Researcher: The target is a NIPSNAP domain-containing protein: MAVTCLLRYEVRAEHLADFETYGRKWITLVGRFGGEHHGYFLPSEGASDVAYALFTFPSLSAYEAYREQSALDPVCQKLFKQLPDFVTRYDRTFLRPVFDGQEL

The starting design is a 74-residue minibinder: GRLSRDELWDVLFALEVAAARRYRRRAARRGHTLRAFERFERRAVRVFERTARAAGYTDPAEIELLAKIFFLPQ

Here is the predicted structure of the unmutated complex.
């Protein structure tokens, strides 16, 4: 059963550009680990300090493998170390995806 | 007094890899459920928080952020 992660970040205003660069790298990396990344969604005009990201793995087991592999990967490790500089809060929610026509 | 951010991260990466490998072996035998995975994560977060405090970190907001980034990968 596929699992989707909804990530919620409270982003430091002075680091929004750094956070965007950070997110672009994860879009590529999640794909390399077998996930489908649906994008990062940053605050817009008139906005709060909140950003979101969404990605889907084909199973919980695939997500578990991604977690182990990313913790071992030096590129991922560098990104994990950077995130506290960009954000004040970070949360993840597991969701069950529903897609029209089963296209990903 | 406290471990540098880099030293703490190196310890935590080693802890995560070991814990993830143990959990995945158990899940391969017993099945993969969200409930079991979330229970594993809660235990891992507690170990992380104790490790950070033992390393000299004292700010609860900083410790919580580091724990969430580490165990909830992007």

Where do they meet?

Modeller: All structures and outcomes here are computed rather than measured, so real binding may differ. The binder's first helix lies along a helical target surface bearing Glu64, Arg67, Glu68, Phe80 and Lys81. Its second helix covers target Leu60 and Phe94, and its third meets target Pro84 and the strand around Tyr90. Its tail reaches into an aromatic pocket lined by target Tyr22, Trp26 and Tyr90.

Researcher: In the binder's first helix, Trp9 rests against target Phe80 and Lys81. I'm curious whether Trp9Phe leaves the target bound more firmly.

Modeller: Yes, far more firmly, by prediction. Phenylalanine keeps both contacts and adds target Pro84. The smaller ring probably fits this hydrophobic patch more easily than the bulky indole. This design becomes the current lead.

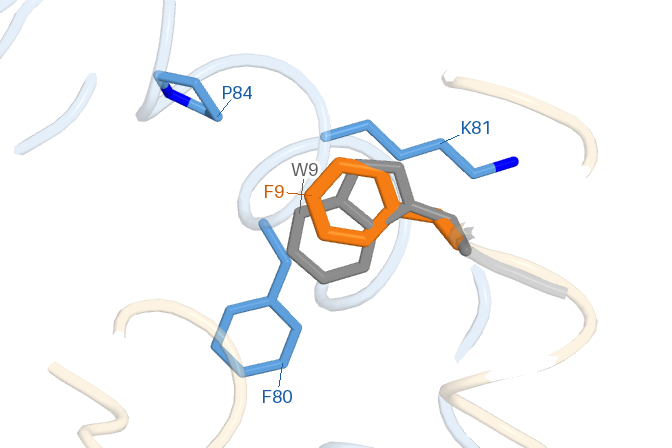
Binder Trp9Phe beside target Phe80, Lys81 and Pro84, with the old side chain gray, the new one orange and target residues blue. Throughout, dashed lines are the polar contacts of just the one model drawn; the text counts only contacts that most of the models share.

Researcher: Binder Val17, further along that helix, touches target Ala71 and Leu72, while binder Thr33, in a loop, grazes target Leu60. True or false: relative to the current lead, Val17Lys + Thr33Met would favor binding.

Modeller: False; it is predicted to disfavor binding greatly. The lysine keeps Leu72 but loses Ala71, and the methionine only brushes target Ser61. A charge on a small hydrophobic patch is a plausible cause, though the two swaps aren't separated. Neither is kept.

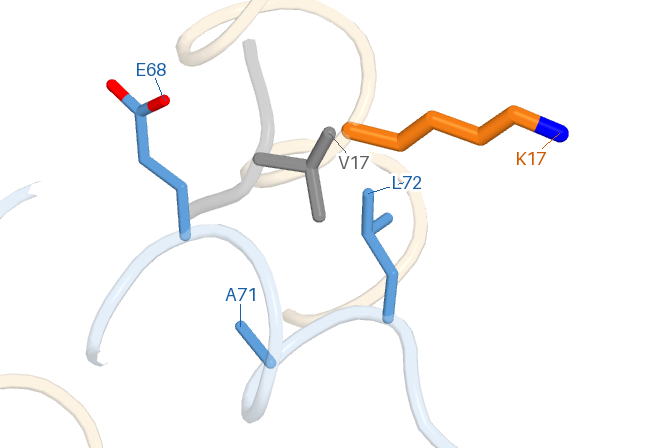
Binder Val17Lys beside target Glu68, Ala71 and Leu72.

Researcher: One turn beyond that valine, binder Arg21 lies against target Glu68 in a salt bridge. Would Val17Ile + Arg21Asn bind more weakly than the current lead, or more strongly?

Modeller: More weakly, the prediction says. Isoleucine touches target Leu72 but not Ala71, and the short, neutral asparagine hardly reaches Glu68. The lost salt bridge, a poorer fit at binder position 17, or both could be responsible.

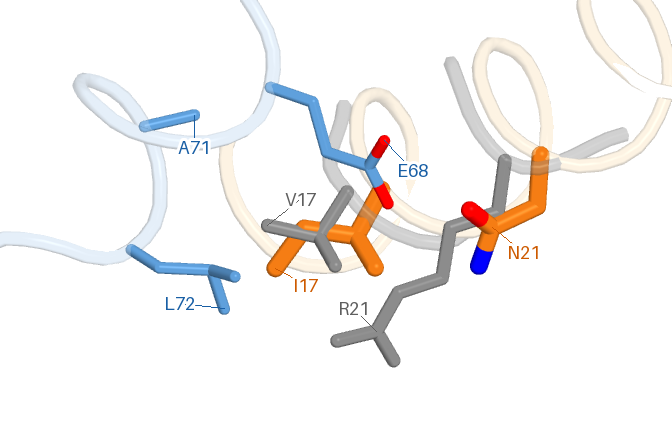
Binder Val17Ile + Arg21Asn beside target Glu68, Ala71 and Leu72.

Researcher: Binder Phe13, also in the first helix, sits against target Gln77, Phe80 and Lys81. What is the net effect of Phe13Ser?

Modeller: A net loss in predicted binding. Serine makes only glancing contact with target Ala71 and Gln77, and binder Phe9 loses target Pro84. A small polar group apparently cannot replace the broad surface the ring offers.

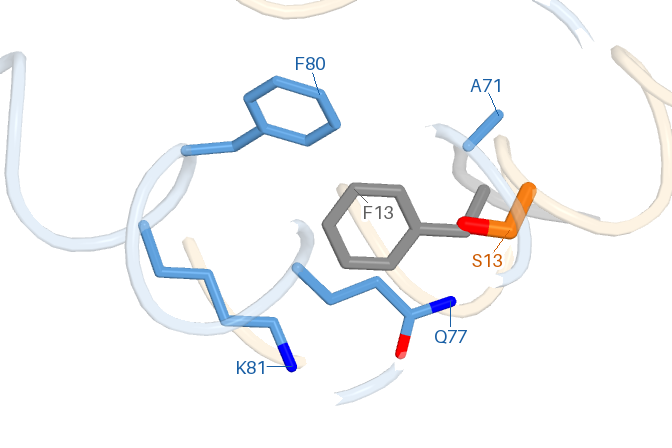
Binder Phe13Ser beside target Ala71, Gln77, Phe80 and Lys81.

Researcher: Return to binder Arg21 and its pairing with target Glu68. Does Arg21Trp retain, exceed or fall short of the current lead's binding?

Modeller: It falls short, as modelled. Despite its size, tryptophan scarcely meets Glu68, and it cannot form the salt bridge. Together with the asparagine design, this suggests that the position needs a positive charge with reach. Arginine stays.

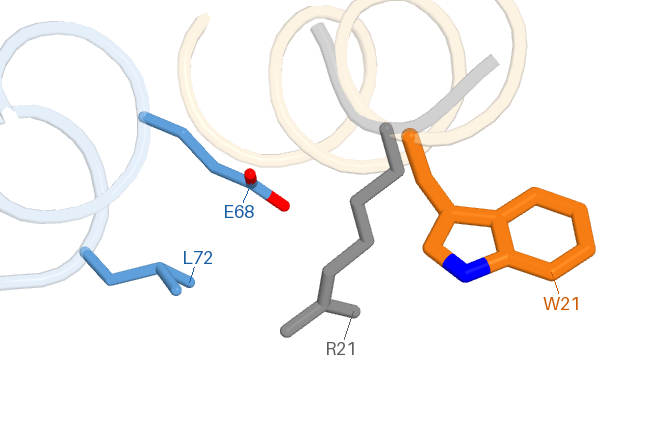
Binder Arg21Trp beside target Glu68 and Leu72.

Researcher: Binder Leu66, in the third helix, touches target Pro84. The binder's terminal Gln74 sits in the aromatic pocket, hydrogen-bonded to target Tyr22 and Tyr90. I only have budget for improvements. Does Leu66Phe + Gln74Ile qualify?

Modeller: It doesn't; predicted binding is about flat. Phenylalanine still meets Pro84. Isoleucine gives up the side-chain hydrogen bonds but touches target Leu7, Trp26 and Tyr90, with a backbone hydrogen bond to the last. The pocket seems to accept a nonpolar occupant too.

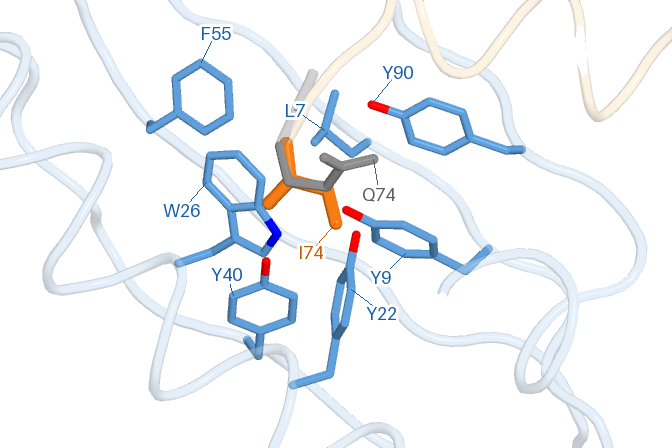
Binder Gln74Ile among target Leu7, Tyr9, Tyr22, Trp26 and Tyr90.

Researcher: Binder Ala20, in the first helix, touches target Glu68. Binder Phe71, in the third, leans on target Arg67 and makes a backbone hydrogen bond to it. I'd like your view on whether Ala20Leu + Phe71Ala holds the target more firmly.

Modeller: Yes, more firmly in the prediction. Leucine spans both Arg67 and Glu68, while alanine keeps the backbone bond without the ring's packing. Contact with Arg67 thus passes from one binder helix to another, and leucine may suit the nonpolar stems of those charged side chains. Neither swap can be credited alone, and both join the current lead.

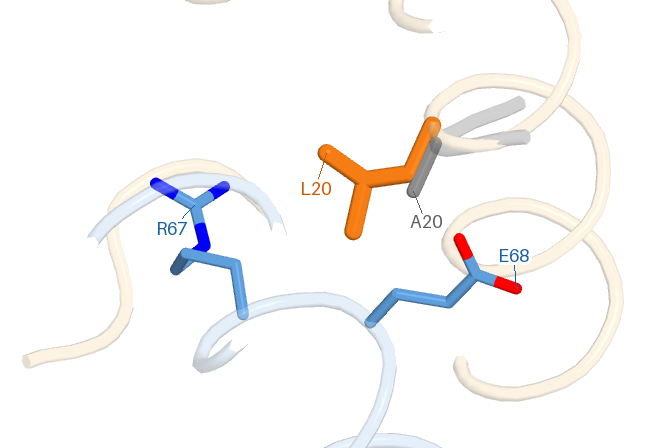
Binder Ala20Leu beside target Arg67 and Glu68.

Researcher: Binder Arg24, in the first helix, lies over target Glu64 and Ala65 and forms a salt bridge with Glu68. True or false: Arg24Glu would favor binding.

Modeller: False; binding is expected to be about unchanged, so the swap is left out. Glutamate loses the salt bridge and sits against the like-charged Glu64. The contacts don't explain why that costs so little, though binder Tyr23 does gain a hydrogen bond to Glu64.

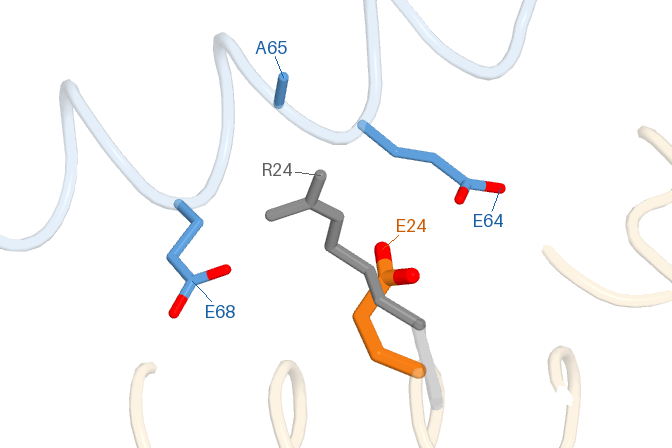
Binder Arg24Glu beside target Glu64, Ala65 and Glu68.

Researcher: Take that same arginine along with binder Phe37, which nestles from the second helix among target Leu60, Tyr63, Glu64, Arg67 and Phe94. Would Arg24Lys + Phe37Arg make a weaker or a stronger binder?

Modeller: Weaker, by prediction. Lysine preserves the salt bridge to target Glu68. The new arginine pairs with Glu64 and touches Phe94, but loses Leu60 and Tyr63 and brings its charge near target Arg67 and Arg92. Since binder position 24 tolerates even a charge reversal, Phe37Arg is the likelier cause, though it isn't isolated.

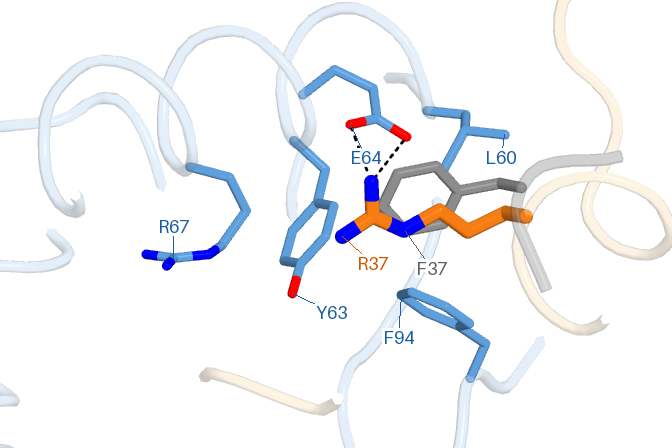
Binder Phe37Arg among target Leu60, Tyr63, Glu64, Arg67 and Phe94.

Researcher: Binder Tyr23, in the first helix, rests on target Glu64. Does Tyr23His retain, exceed or fall short of the current lead's binding?

Modeller: It roughly retains it, as computed. Histidine hydrogen-bonds to Glu64, perhaps an even trade for the tyrosine's packing. The current lead is unchanged.

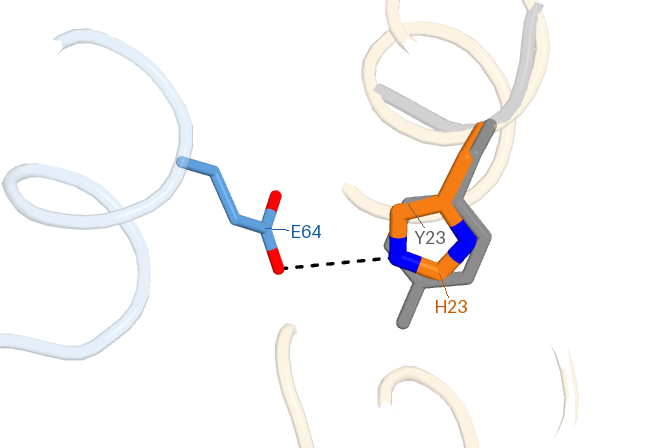
Binder Tyr23His beside target Glu64.

Researcher: Binder Glu38, in the second helix, touches target Phe94. If I'm paying only for better binding, does Glu38Asp qualify?

Modeller: It doesn't; modelled binding stays about level. The shorter aspartate has no lasting contact with the target, which suggests that the glutamate's contact contributes little.

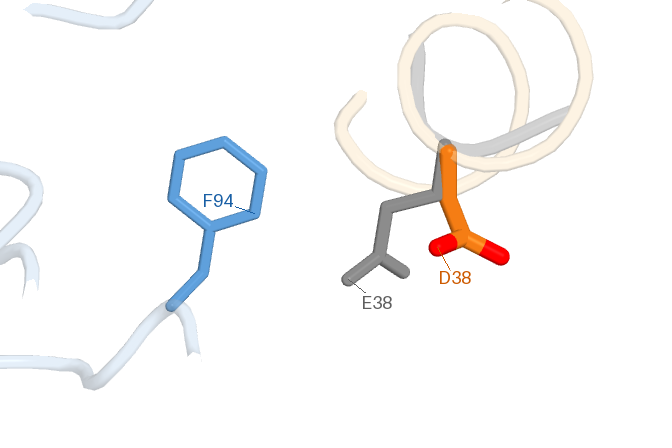
Binder Glu38Asp beside target Phe94.

Researcher: In the binder's tail, Pro73 sits against target Arg67 and Phe80, with backbone hydrogen bonds to Tyr63 and Arg92. Does Pro73Gly earn a place on the same budget?

Modeller: It does; predicted binding goes up. Glycine gives up the ring's contacts and makes a backbone hydrogen bond to target Tyr90, while binder Leu72 gains one to target Tyr63. Removing proline's rigidity probably lets the tail settle more comfortably. This design becomes the current lead.

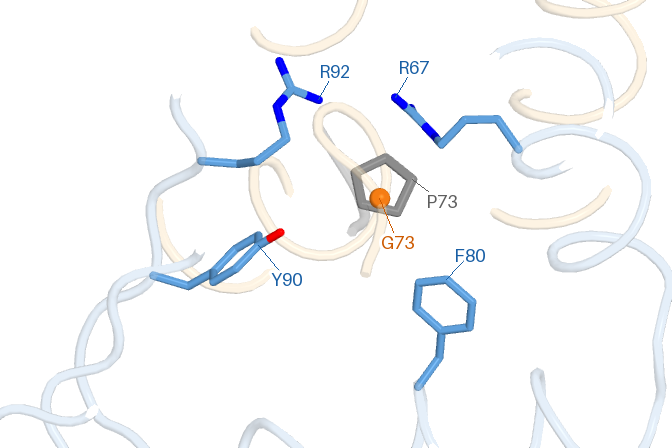
Binder Pro73Gly beside target Arg67, Phe80, Tyr90 and Arg92.

Researcher: Binder Gln74 now hydrogen-bonds to target Tyr9 and Tyr22, touches Trp26, Phe80 and Tyr90, and has a backbone bond to Tyr66. I wonder whether Gln74Leu grips the target more firmly.

Modeller: No, about as firmly, according to the model. Leucine loses the two side-chain hydrogen bonds, keeps the other contacts and adds target Leu83. Extra hydrophobic contact may offset the lost polar bonds. Glutamine stays.

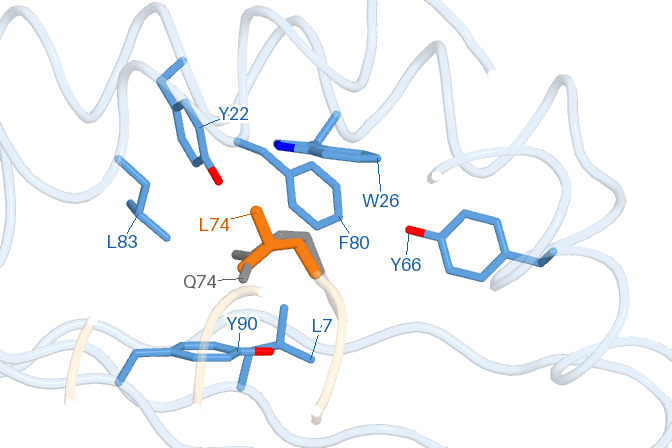
Binder Gln74Leu among target Tyr22, Trp26, Tyr66, Phe80, Leu83 and Tyr90.

Researcher: Binder Tyr23 still rests on target Glu64, and binder Gly73 bonds through the backbone to target Tyr90. True or false: Tyr23Arg + Gly73Phe would favor binding.

Modeller: False; it is expected to disfavor binding. Arginine forms a salt bridge with Glu64. Phenylalanine meets target Arg67, Ser70 and Phe80, and its backbone bonds go to Tyr63 and Arg92, as proline's do. Meanwhile binder Leu72 loses backbone bonds to target Tyr63 and Arg67, and binder Gln74 loses its bond to target Tyr22. The bulky ring may displace the tail, although the arginine could share the blame.

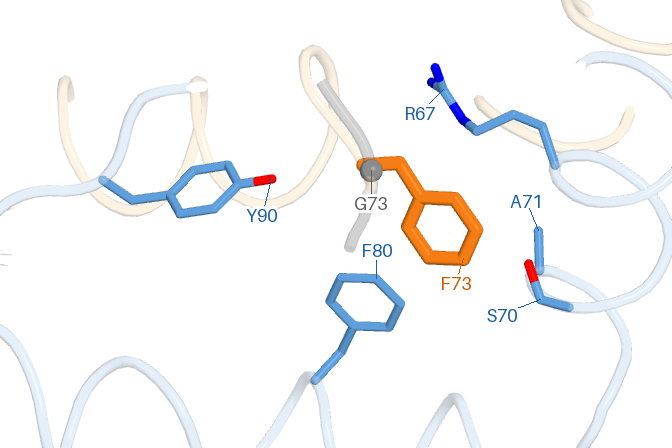
Binder Gly73Phe beside target Arg67, Ser70, Phe80 and Tyr90.

Researcher: Binder Leu34, in the second helix, touches target Leu60 and Phe94, and binder Gln74 occupies the aromatic pocket. Would Leu34Val + Gln74Met be weaker or stronger than the current lead?

Modeller: Probably neither; the predictions are roughly equal. Valine keeps only Phe94. Methionine behaves like leucine in the pocket, touching target Trp26, Phe80, Leu83 and Tyr90. Both positions appear to tolerate these nonpolar replacements, but neither swap is carried forward.

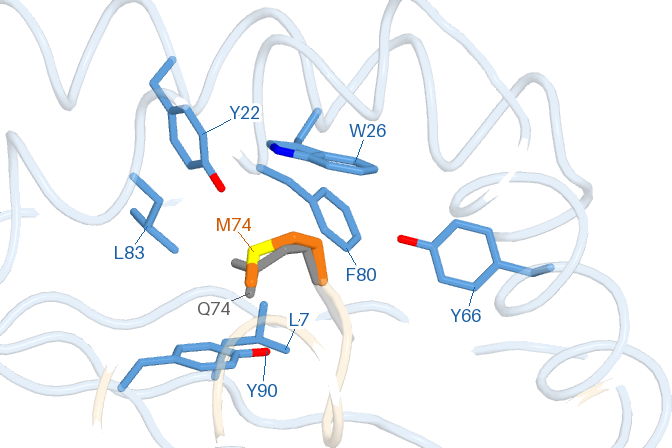
Binder Gln74Met among target Tyr22, Trp26, Tyr66, Phe80, Leu83 and Tyr90.

Researcher: Binder Leu65, in the third helix, lies across target Pro84, Val87, Thr88 and Arg89, while binder Gly73 has its backbone bond to target Tyr90. What is the net effect of Leu65Arg + Gly73Ala?

Modeller: Essentially no net effect is predicted. Arginine hydrogen-bonds to the backbone of Pro84 and Val87 but approaches the like charge of target Arg12. Alanine touches target Phe80, with backbone bonds to Tyr63 and Arg92. Gains and losses may cancel, and a methyl group may be small enough for the tail to accommodate.

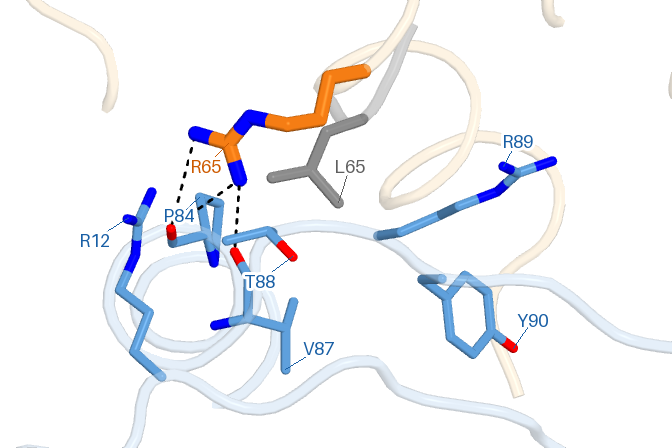
Binder Leu65Arg beside target Arg12, Pro84, Val87, Thr88 and Arg89.

Researcher: Which design ranks best overall?

Modeller: The one carrying Trp9Phe + Ala20Leu + Phe71Ala + Pro73Gly. It is predicted to bind far better than the start, and its interface is modelled with confidence. Its sequence is: GRLSRDELFDVLFALEVAALRRYRRRAARRGHTLRAFERFERRAVRVFERTARAAGYTDPAEIELLAKIFALGQ

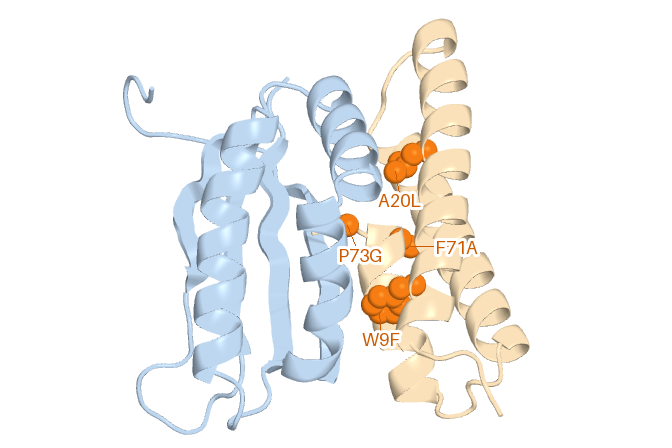
The whole final complex, with the target pale blue, the binder pale orange and side chains that differ from the start as orange spheres.

Researcher: So what does this target want from a binder?

Modeller: Along the first helix, the predictions favor phenylalanines at binder positions 9 and 13, against target Phe80 and Lys81, and arginine at 21, paired with target Glu68. On the weaker evidence of paired swaps, they favor valine at 17 on target Ala71 and Leu72, leucine at 20 together with alanine at 71 around target Arg67, and phenylalanine at 37 beside target Tyr63 and Phe94.

In the tail, they favor a small, flexible residue at 73, with glycine the best supported. Position 74 can fill the aromatic pocket with glutamine or a medium-sized hydrophobic side chain. Binder positions 23, 24 and 38 look more forgiving.

The predictions argue against tryptophan at 9, a small polar residue at 13, losing the charge at 21 and proline at 73. More tentatively, they also argue against positive charges at 17 or 37 and a bulky ring at 73.